The target is a bacterial MerR family DNA-binding transcriptional regulator.

Target sequence: MKIGQVAEQAGVSVDTVRFYERRGVLPAAQRRPSGYRVFTPAAVDRIRSAKALQDLGFTLDEIVGALQSHGTCETERWRLEAVVDRLEAKIAELERARRNAVKTLQDCRSGHCTLKP

Starting minibinder sequence: HHEDRRELRRRIKEELRALLRELQRAARNAGGDSDDAEFFSFFAQLVQAILRKLERSEREIEREEEEERRRHH

The predicted pose of the binder on its target:
């Protein structure tokens, strides 16, 4: 697959495909005699997986680091705990924001509005 | 209340389960001896472990909510 086909099927820009290649999410593309890059169909699935992991709280450094240290149980366990901790922290943050909004609305209804900047 | 937190957790678990299925499918399609199969299988195991850890944390949250209800009648 050419880089443009990979980008289209993965739902990202060509620059994003190049970025993932530079960072090591994708293996280095093979070059045809004409000089253009060729990717396997698995490149689309790799990009989709990396995006989904990032949306769930993984950093790109964590994804790449996990690939580089693959096979060390202690390192992998540390990464799992960090990701779960960030997911838990995000849940708590959203819940606090919800509680604060509810309290502000209740204060406004009782005549103690604090919405001024 | 804690119901919005449960809904958010449920949505995250659903996204993780969907990702797990896609990683397992991609691993099967890549074949058993490729760097691609290794990539997908590794992250499938990682996602499974995250799901297990989130489920343990849910039991802890449920206990906290039960205690809060007892204090408030």
């Amino acid at each position: 697959m050419k880089i443009g086909q990979v980008a289209e099927q993965a739902g990202v820009s060509v620059d994003t495909v190049r970025f993932y290649e530079r960072r090591g999410v994708l293996p280095a593309a093979q070059r045809r005699p004409s000089g253009y890059r060729v990717f396997t169909p698995a490149a689309v699935d790799r990009i989709r997986s990396a995006k989904a992991l990032q949306d769930l709280g993984f950093t790109l450094d964590e994804i790449v680091g996990a690939l580089q240290s693959h096979g060390t149980c202690e390192t992998e366990r540390w990464r799992l705990e960090a990701v779960v901790d960030r997911l838990e922290a995000k849940i708590a943050e959203l819940e606090r924001a919800r509680r604060n909004a509810v309290k502000t609305l209740q204060d406004c209804r009782s005549g103690h509005c604090t919405l001024k900047p | 209340h804690h119901e919005d937190r449960r809904e958010l957790r449920r949505r995250i678990k659903e996204e993780l389960r969907a990702l797990l299925r896609e990683l397992q499918r991609a691993a099967r399609n890549a074949g058993g001896d490729s760097d691609d199969a290794e990539f997908f299988s590794f992250f499938a195991q990682l996602v499974q472990a995250i799901l297990r850890k989130l489920e343990r944390s849910e039991r802890e949250i449920e206990r906290e909510e039960e205690e809060e209800r007892r204090r408030h009648h």

All structures here are computed, and each verdict on binding is a prediction from the modelled interface, not a measurement.

Trial 1 makes two replacements in the binder's second helix, p.Phe43Trp and p.Lys53Ser. Phe43 rests against target Leu53, Ile63 and Leu67, while Lys53 forms a salt bridge with target Glu81 and touches Val84. Predicted binding is about the same, and the starting sequence remains the working design. Trp43 trades target Leu67 for Phe58 and hydrogen-bonds to the Ile63 backbone, while Ser53 loses the salt bridge, so a gain and a loss may cancel.

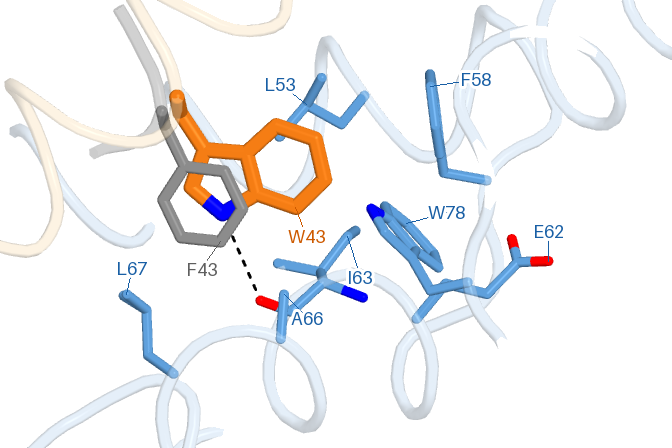
The p.Phe43Trp site near target Leu53, Phe58, Ile63 and Leu67, with the old side chain gray, the new one orange and target residues blue. The close-ups each come from a single predicted structure, whose polar contacts are dashed; a bond that most other predictions lack is treated as absent in the text.

Trial 2 combines p.Glu15Lys in the first helix with p.Ser57Arg in the second. Glu15 grazes target Leu56, and Ser57 hydrogen-bonds to target Glu88. The result is a better predicted binder and becomes the working design. Lys15 lies against target Leu56, and Arg57 forms a salt bridge with target Glu88. A long, positive side chain plausibly suits that acidic stretch of helix, although either replacement could be responsible.

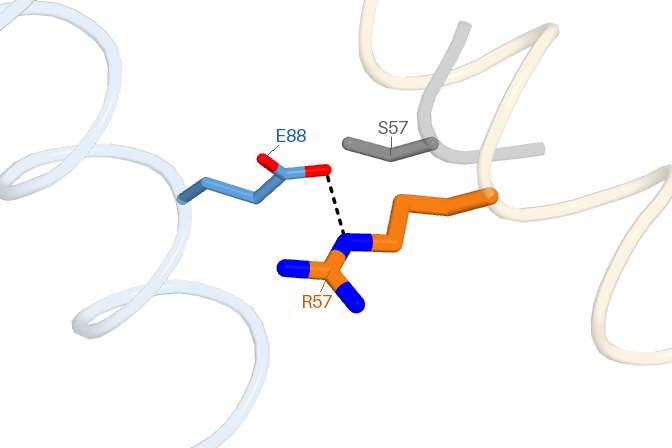
The p.Ser57Arg site with target Glu88.

Trial 3 introduces p.Leu16Ile and p.Phe42Tyr. Leu16 contacts target Leu56, and Phe42 contacts target Ala66, Leu67 and His70. The pair makes no clear difference to predicted binding and is set aside. Ile16 retains target Leu56, while Tyr42 sits against target Ala66 and Glu76. Both replacements largely preserve size and chemistry, which probably explains the tolerance.

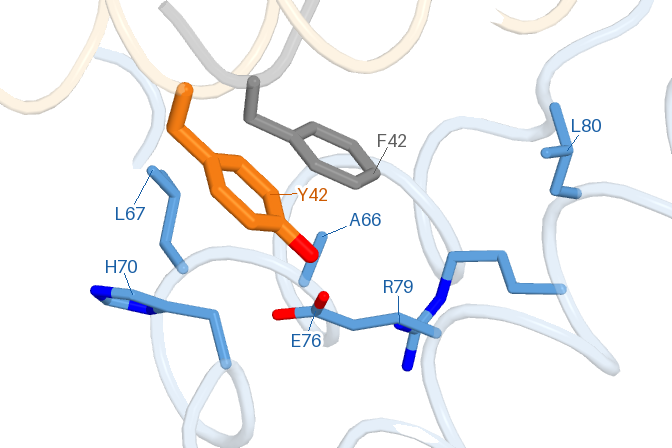
The p.Phe42Tyr site among target Ala66, Leu67, His70 and Glu76.

In trial 4, p.Lys15Phe accompanies p.Phe39Tyr. Lys15 touches target Leu56, and Phe39, in the second helix, lies against target Arg46 and Leu67. This gives a poorer predicted binder, and neither is kept. Phe15 adds target Ala52, and Tyr39 adds hydrogen bonds to target Ser49 and the Arg46 backbone, but binder Leu19 loses target Leu53. The added bulk may disturb neighboring packing, though the contacts do not show which replacement is at fault.

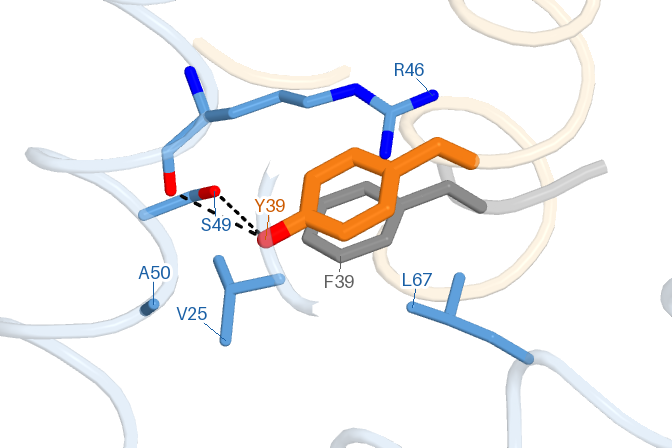
The p.Phe39Tyr site with target Val25, Arg46, Ser49 and Leu67.

Trial 5 tests p.Leu23Tyr in the first helix, where the leucine only brushes target Ser49. The variant is a far poorer predicted binder and is dropped. It cannot be placed reliably on the target, so its contacts are unknown. One possibility is that this position has too little room for an aromatic ring.

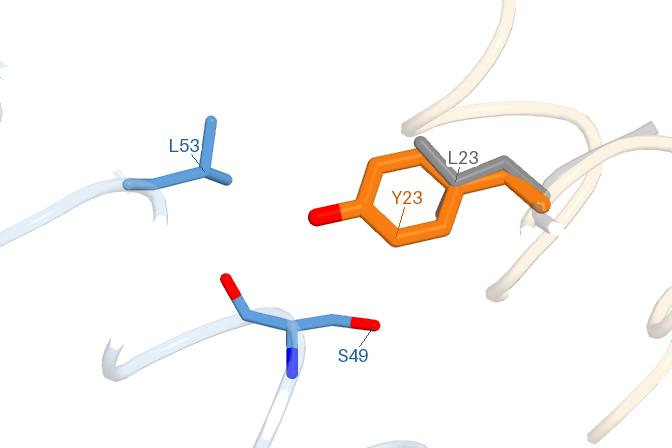
The p.Leu23Tyr site with target Ser49 and Leu53.

Trial 6 makes p.Phe39Val, replacing the ring that lies against target Arg46 and Leu67. A far poorer predicted binder results, and Phe39 stays. Valine reaches the same partners, but the backbone hydrogen bond from binder Asp35 to target Arg46 disappears, as does the contact of binder Phe40 with target Ala42. The smaller, branched residue probably fills the site less well and loosens this end of the helix.

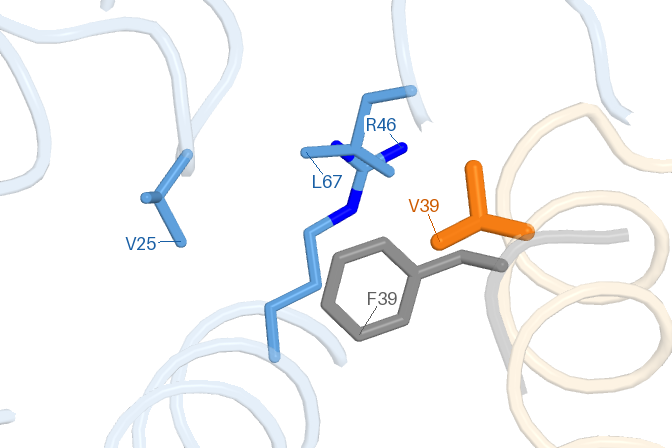
The p.Phe39Val site with target Val25, Arg46 and Leu67.

Trial 7 applies p.Leu19Tyr to a first-helix residue nestled against target Ser49, Ala52 and Leu53. This is a far poorer predicted binder than the working design, which is retained. Tyr19 keeps target Ala52 but gives up Ser49 and Leu53 for Leu56. The longer, polar-tipped ring apparently cannot occupy the space that leucine fills.

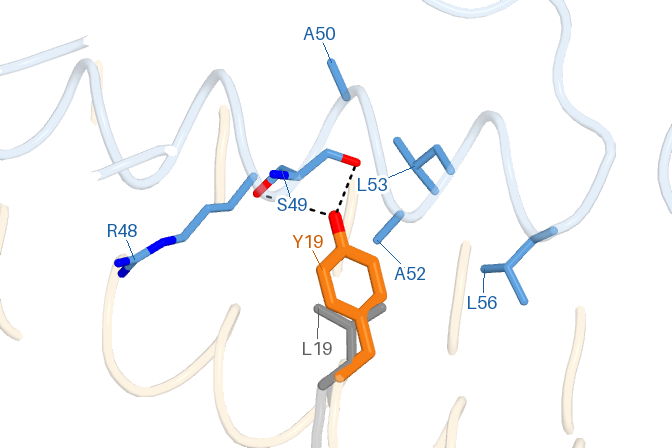
The p.Leu19Tyr site among target Ser49, Ala52, Leu53 and Leu56.

Trial 8 examines p.Phe42Lys, at the position contacting target Ala66, Leu67 and His70. It yields a better predicted binder and is carried forward. Lys42 makes only marginal contact with target Leu67, yet binder Phe39 now reaches target Val25, and binder Phe43 reaches target Ser49 and Ala50. The benefit therefore seems indirect: removing the ring may let the neighboring phenylalanines settle more closely.

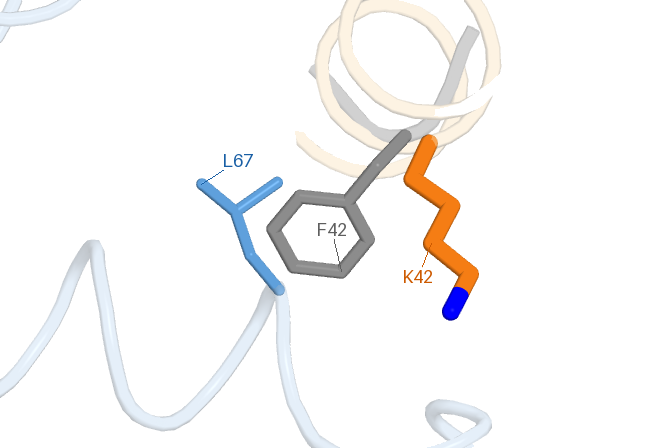
The p.Phe42Lys site with target Leu67, the old binder superimposed on the new pose.

Trial 9 places p.Phe40Pro in the second helix, where Phe40 covers target Ala42, Asp45 and Arg46. The variant, a far poorer predicted binder, is discarded. Pro40 has no persistent target contact, and the salt bridge between binder Asp36 and target Arg46 is lost. Proline removes the ring and lacks the backbone hydrogen that a helix needs, so both packing and local shape probably suffer.

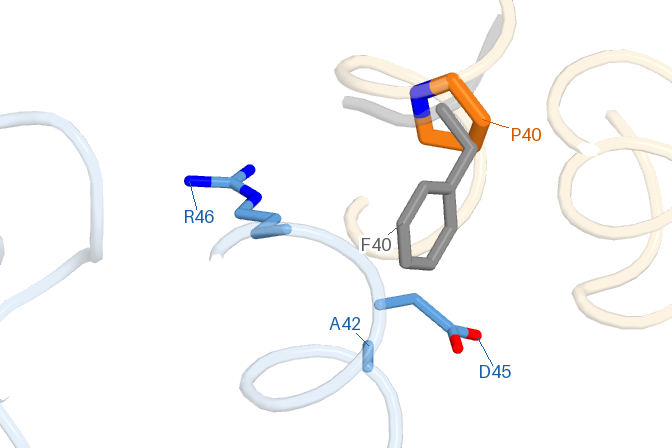
The p.Phe40Pro site with target Ala42, Asp45 and Arg46.

Trial 10 pairs p.Ile12Val with p.Phe43Asp. Ile12, in the first helix, touches target Ile91, and Phe43 spans target Ser49, Ala50, Leu53, Ile63 and Leu67. Together they make a far poorer predicted binder, and both are rejected. Val12 retains its partner, whereas Asp43 holds only target Leu53. A short, charged side chain in a largely nonpolar pocket is the likelier cause, though it is not tested alone.

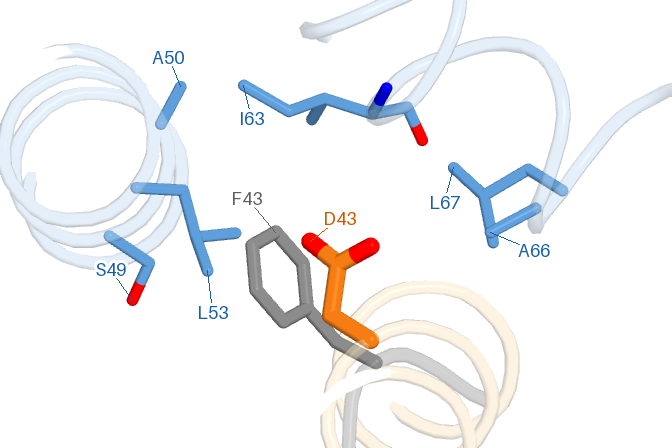
The p.Phe43Asp site among target Ser49, Ala50, Leu53, Ile63 and Leu67.

Trial 11 brings together p.Leu23Asn and p.Lys53Gln. Leu23 is in slight contact with target Ser49, and Lys53 pairs with target Glu81 but also lies near the positive Arg77. The outcome is a better predicted binder, which takes over as the working design. Asn23 hydrogen-bonds to target Ser49, and Gln53 lies along target Leu80, Glu81 and Val84. A compact polar partner for the serine and relief of charge repulsion could each help, but their effects cannot be separated.

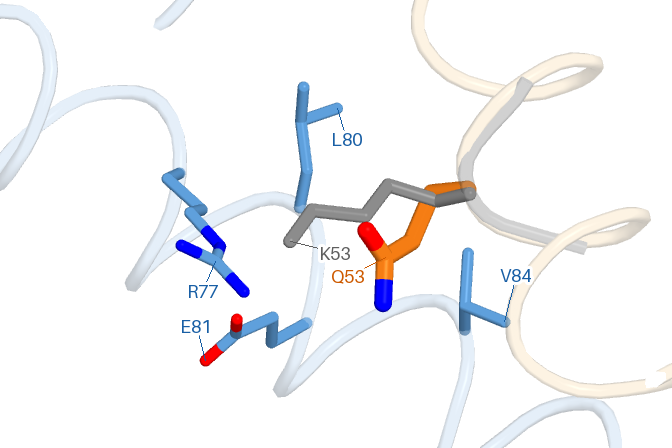
The p.Lys53Gln site with target Arg77, Leu80, Glu81 and Val84.

Trial 12 adds p.Glu22Phe in the first helix and p.Leu46Phe in the second. Glu22 has no lasting target contact, and Leu46 touches target Ala66 and Leu67. Predicted binding is essentially unchanged, so neither is adopted. Phe22 meets target Asp45, and Phe46 reaches target Leu53, Phe58, Ala66 and Leu80. Binder Ile50 loses target Leu53 and binder Gln53 loses target Glu81, suggesting that packing is mainly redistributed.

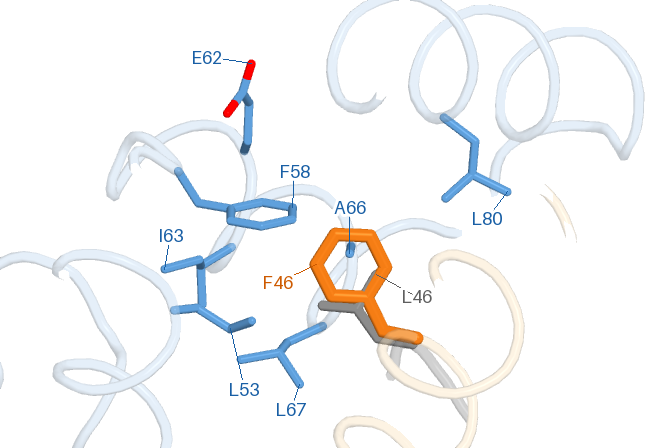
The p.Leu46Phe site among target Leu53, Phe58, Ala66, Leu67 and Leu80.

Trial 13 alters adjacent residues with p.Lys42Phe and p.Phe43Pro. Lys42 skims target Leu67, while Phe43 sits against target Ser49, Ala50, Leu53 and Leu67. The variant is a far poorer predicted binder and is abandoned. No dependable binding geometry emerges. Earlier designs dock with Phe42, so suspicion falls mainly on the proline, which removes the pocket-filling ring and may bend the helix.

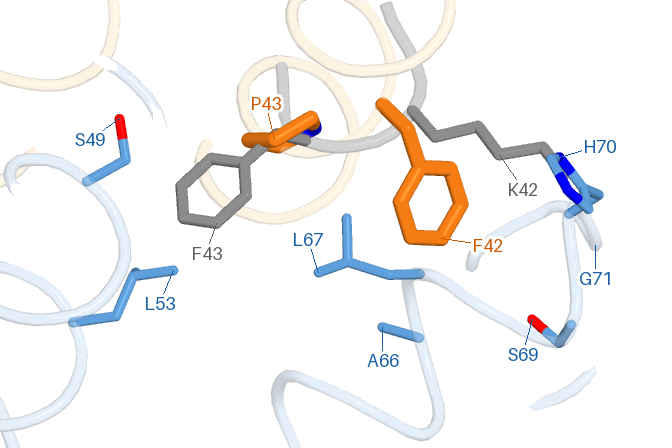
The p.Lys42Phe and p.Phe43Pro sites with target Ser49, Leu53, Ala66, Leu67 and His70.

Trial 14 consists of p.His1Ser and p.Arg28Ala. His1, at the binder's tip, scarcely reaches target Glu95 and Arg99, and Arg28, in the first helix, has no regular partner on the target. The variant is neither a better nor a poorer predicted binder, and the working design stands. Ser1 forms a backbone hydrogen bond with target Glu95, while Ala28 stays out of contact. Both positions appear too peripheral to matter much.

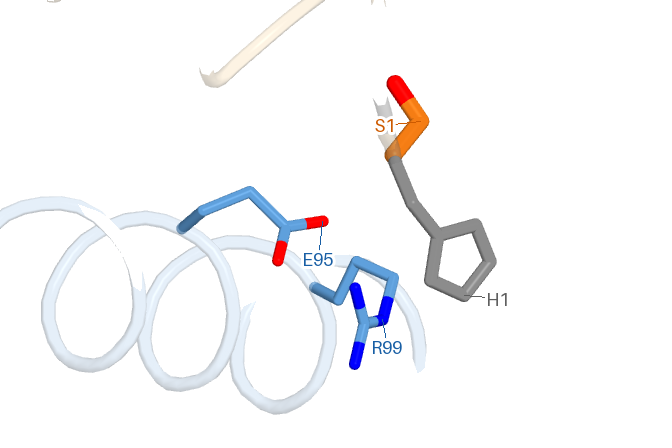
The p.His1Ser site with target Glu95 and Arg99.

Trial 15 combines p.Arg21Glu, at a first-helix position without stable target contact, and p.Leu54Ile, at a second-helix position touching target Val84. Predicted binding stays level, and neither is retained. Glu21 remains unengaged, while Ile54 touches target Val84 and Leu87. A charge reversal outside the interface and an exchange of similar hydrophobic residues probably change little.

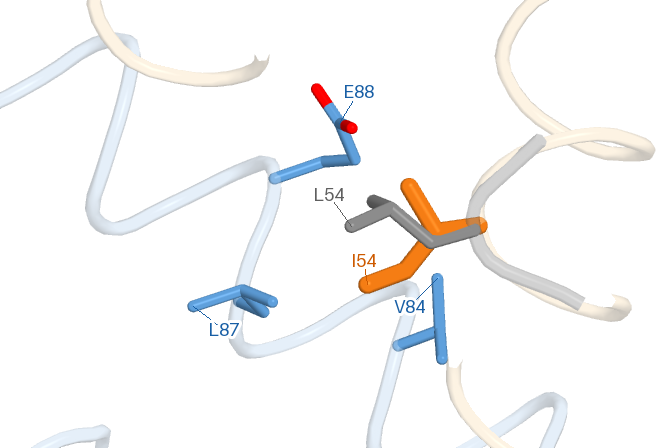
The p.Leu54Ile site with target Val84, Leu87 and Glu88.

Trial 16 isolates p.Glu22Phe, whose original glutamate makes no consistent target contact. The variant is a comparable predicted binder and is not taken up. Phe22 again lies against target Asp45, but a nonpolar ring presumably gains little from touching a carboxylate.

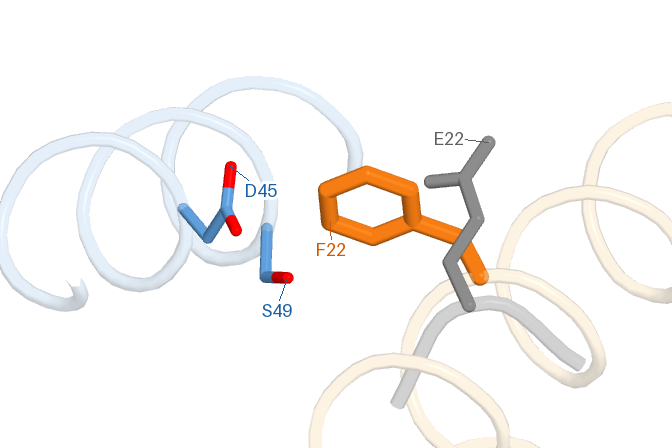
The p.Glu22Phe site with target Asp45 and Ser49.

Trial 17 joins p.Ala26Asn to p.Leu46Phe. Ala26, in the first helix, now has no firm target contact, and Leu46 rests on target Ala66 and Leu67. There is no appreciable change in predicted binding, and the working design is kept. Asn26 touches target Asp45, and Phe46 contacts target Leu53, Ile63 and Ala66. Binder Ile50 and Gln53 lose the same partners as in trial 12, which may offset the ring's new contacts.

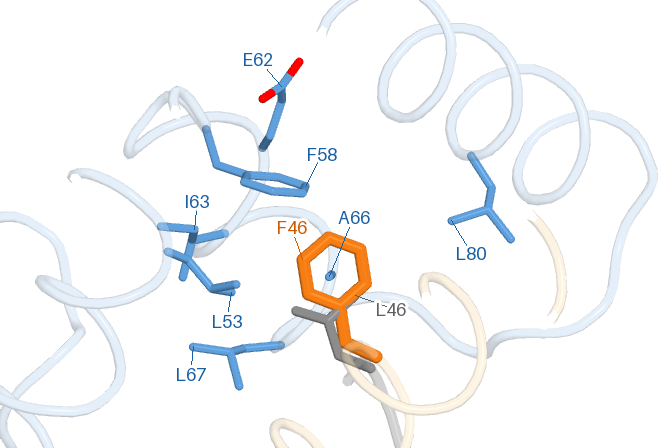
The p.Leu46Phe site with target Leu53, Ile63, Ala66 and Leu67.

Trial 18 couples p.Glu7Arg with p.Leu46Phe. Glu7, in the first helix, does not reliably touch the target, while Leu46 contacts target Ala66 and Leu67. The result is an equivalent predicted binder, and neither replacement is carried forward. Arg7 sits near the like-charged target Arg98, and Phe46 meets target Leu53 and Ala66, with the same losses at binder Ile50 and Gln53. Across its different pairings, Phe46 appears tolerated without offering an advantage.

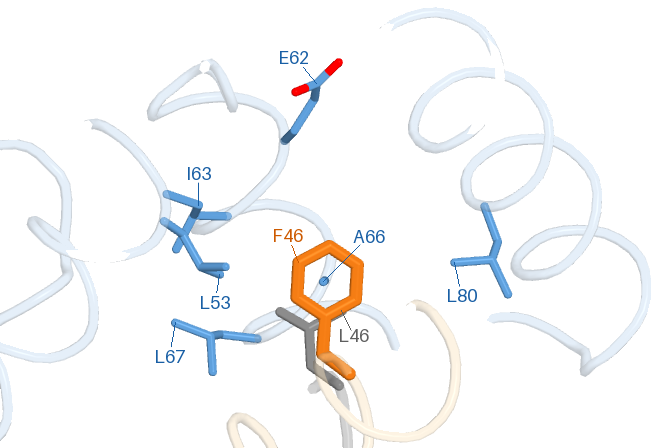
The p.Leu46Phe site alongside target Leu53, Ala66, Leu67 and Leu80.

Trial 19 makes p.Glu14Arg and p.Phe43Leu. Glu14, in the first helix, lacks a steady target partner, whereas Phe43 contacts target Ser49, Ala50, Leu53 and Leu67. The pair produces a poorer predicted binder and is declined. Arg14 stays out of contact, and Leu43 keeps target Leu53 and Leu67 but loses Ser49 and Ala50. Underfilling of this pocket is the likelier explanation, although the two replacements are not separated.

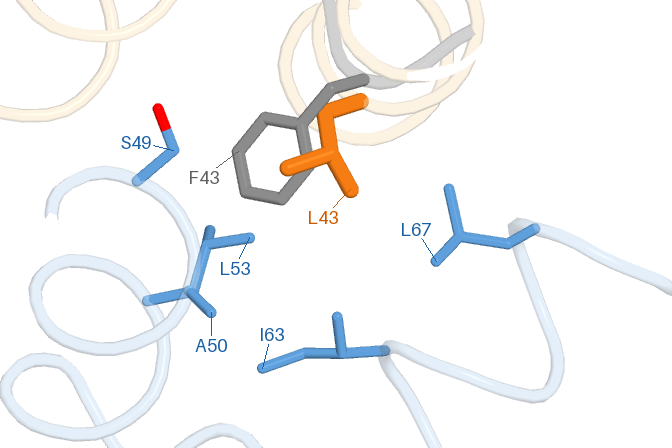
The p.Phe43Leu site among target Ser49, Ala50, Leu53 and Leu67.

The best design overall comes from trial 11 and carries p.Glu15Lys, p.Leu23Asn, p.Phe42Lys, p.Lys53Gln and p.Ser57Arg. It is a far better predicted binder than the starting design, with a confidently modelled interface.

Final sequence: HHEDRRELRRRIKEKLRALLRENQRAARNAGGDSDDAEFFSKFAQLVQAILRQLERREREIEREEEEERRRHH

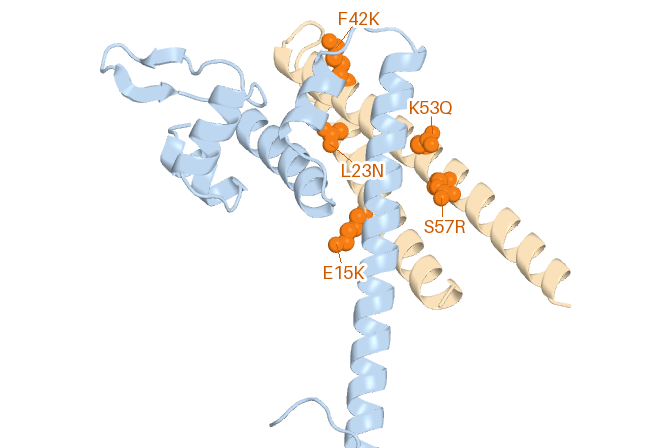
The whole final complex, with the target pale blue, the binder pale orange and side chains that differ from the start shown as orange spheres.

The predictions favor a hydrophobic core built on binder Phe39, Phe40 and Phe43, which together cover target Val25, Ala42, Arg46, Ala50, Leu53 and Leu67, with binder Leu19 beside them on target Ser49, Ala52 and Leu53. Nonpolar residues at binder positions 8, 12, 16, 46, 50 and 54 extend this surface across target Leu56, Phe58, Ala66, Val84, Leu87 and Ile91.

Around that core, the favored side chains are polar and matched to their neighbors. Binder Asp4, Arg5, Arg9 and Asp36 pair with target Arg98, Glu95, Glu88 and Arg46, respectively, and binder Arg57, in the final model, pairs with target Asp85. Lysine is preferred to phenylalanine at binder position 42. Asn23 facing target Ser49, neutral Gln53 near target Arg77, and the binder's Lys15 and Arg57 are supported only as parts of paired replacements.

The predictions argue against shrinking the core phenylalanines, placing charge or proline among them, and putting tyrosine at binder position 19 or 23. Extra contacts at the rim, or a larger residue at binder position 46, bring no predicted gain in these trials.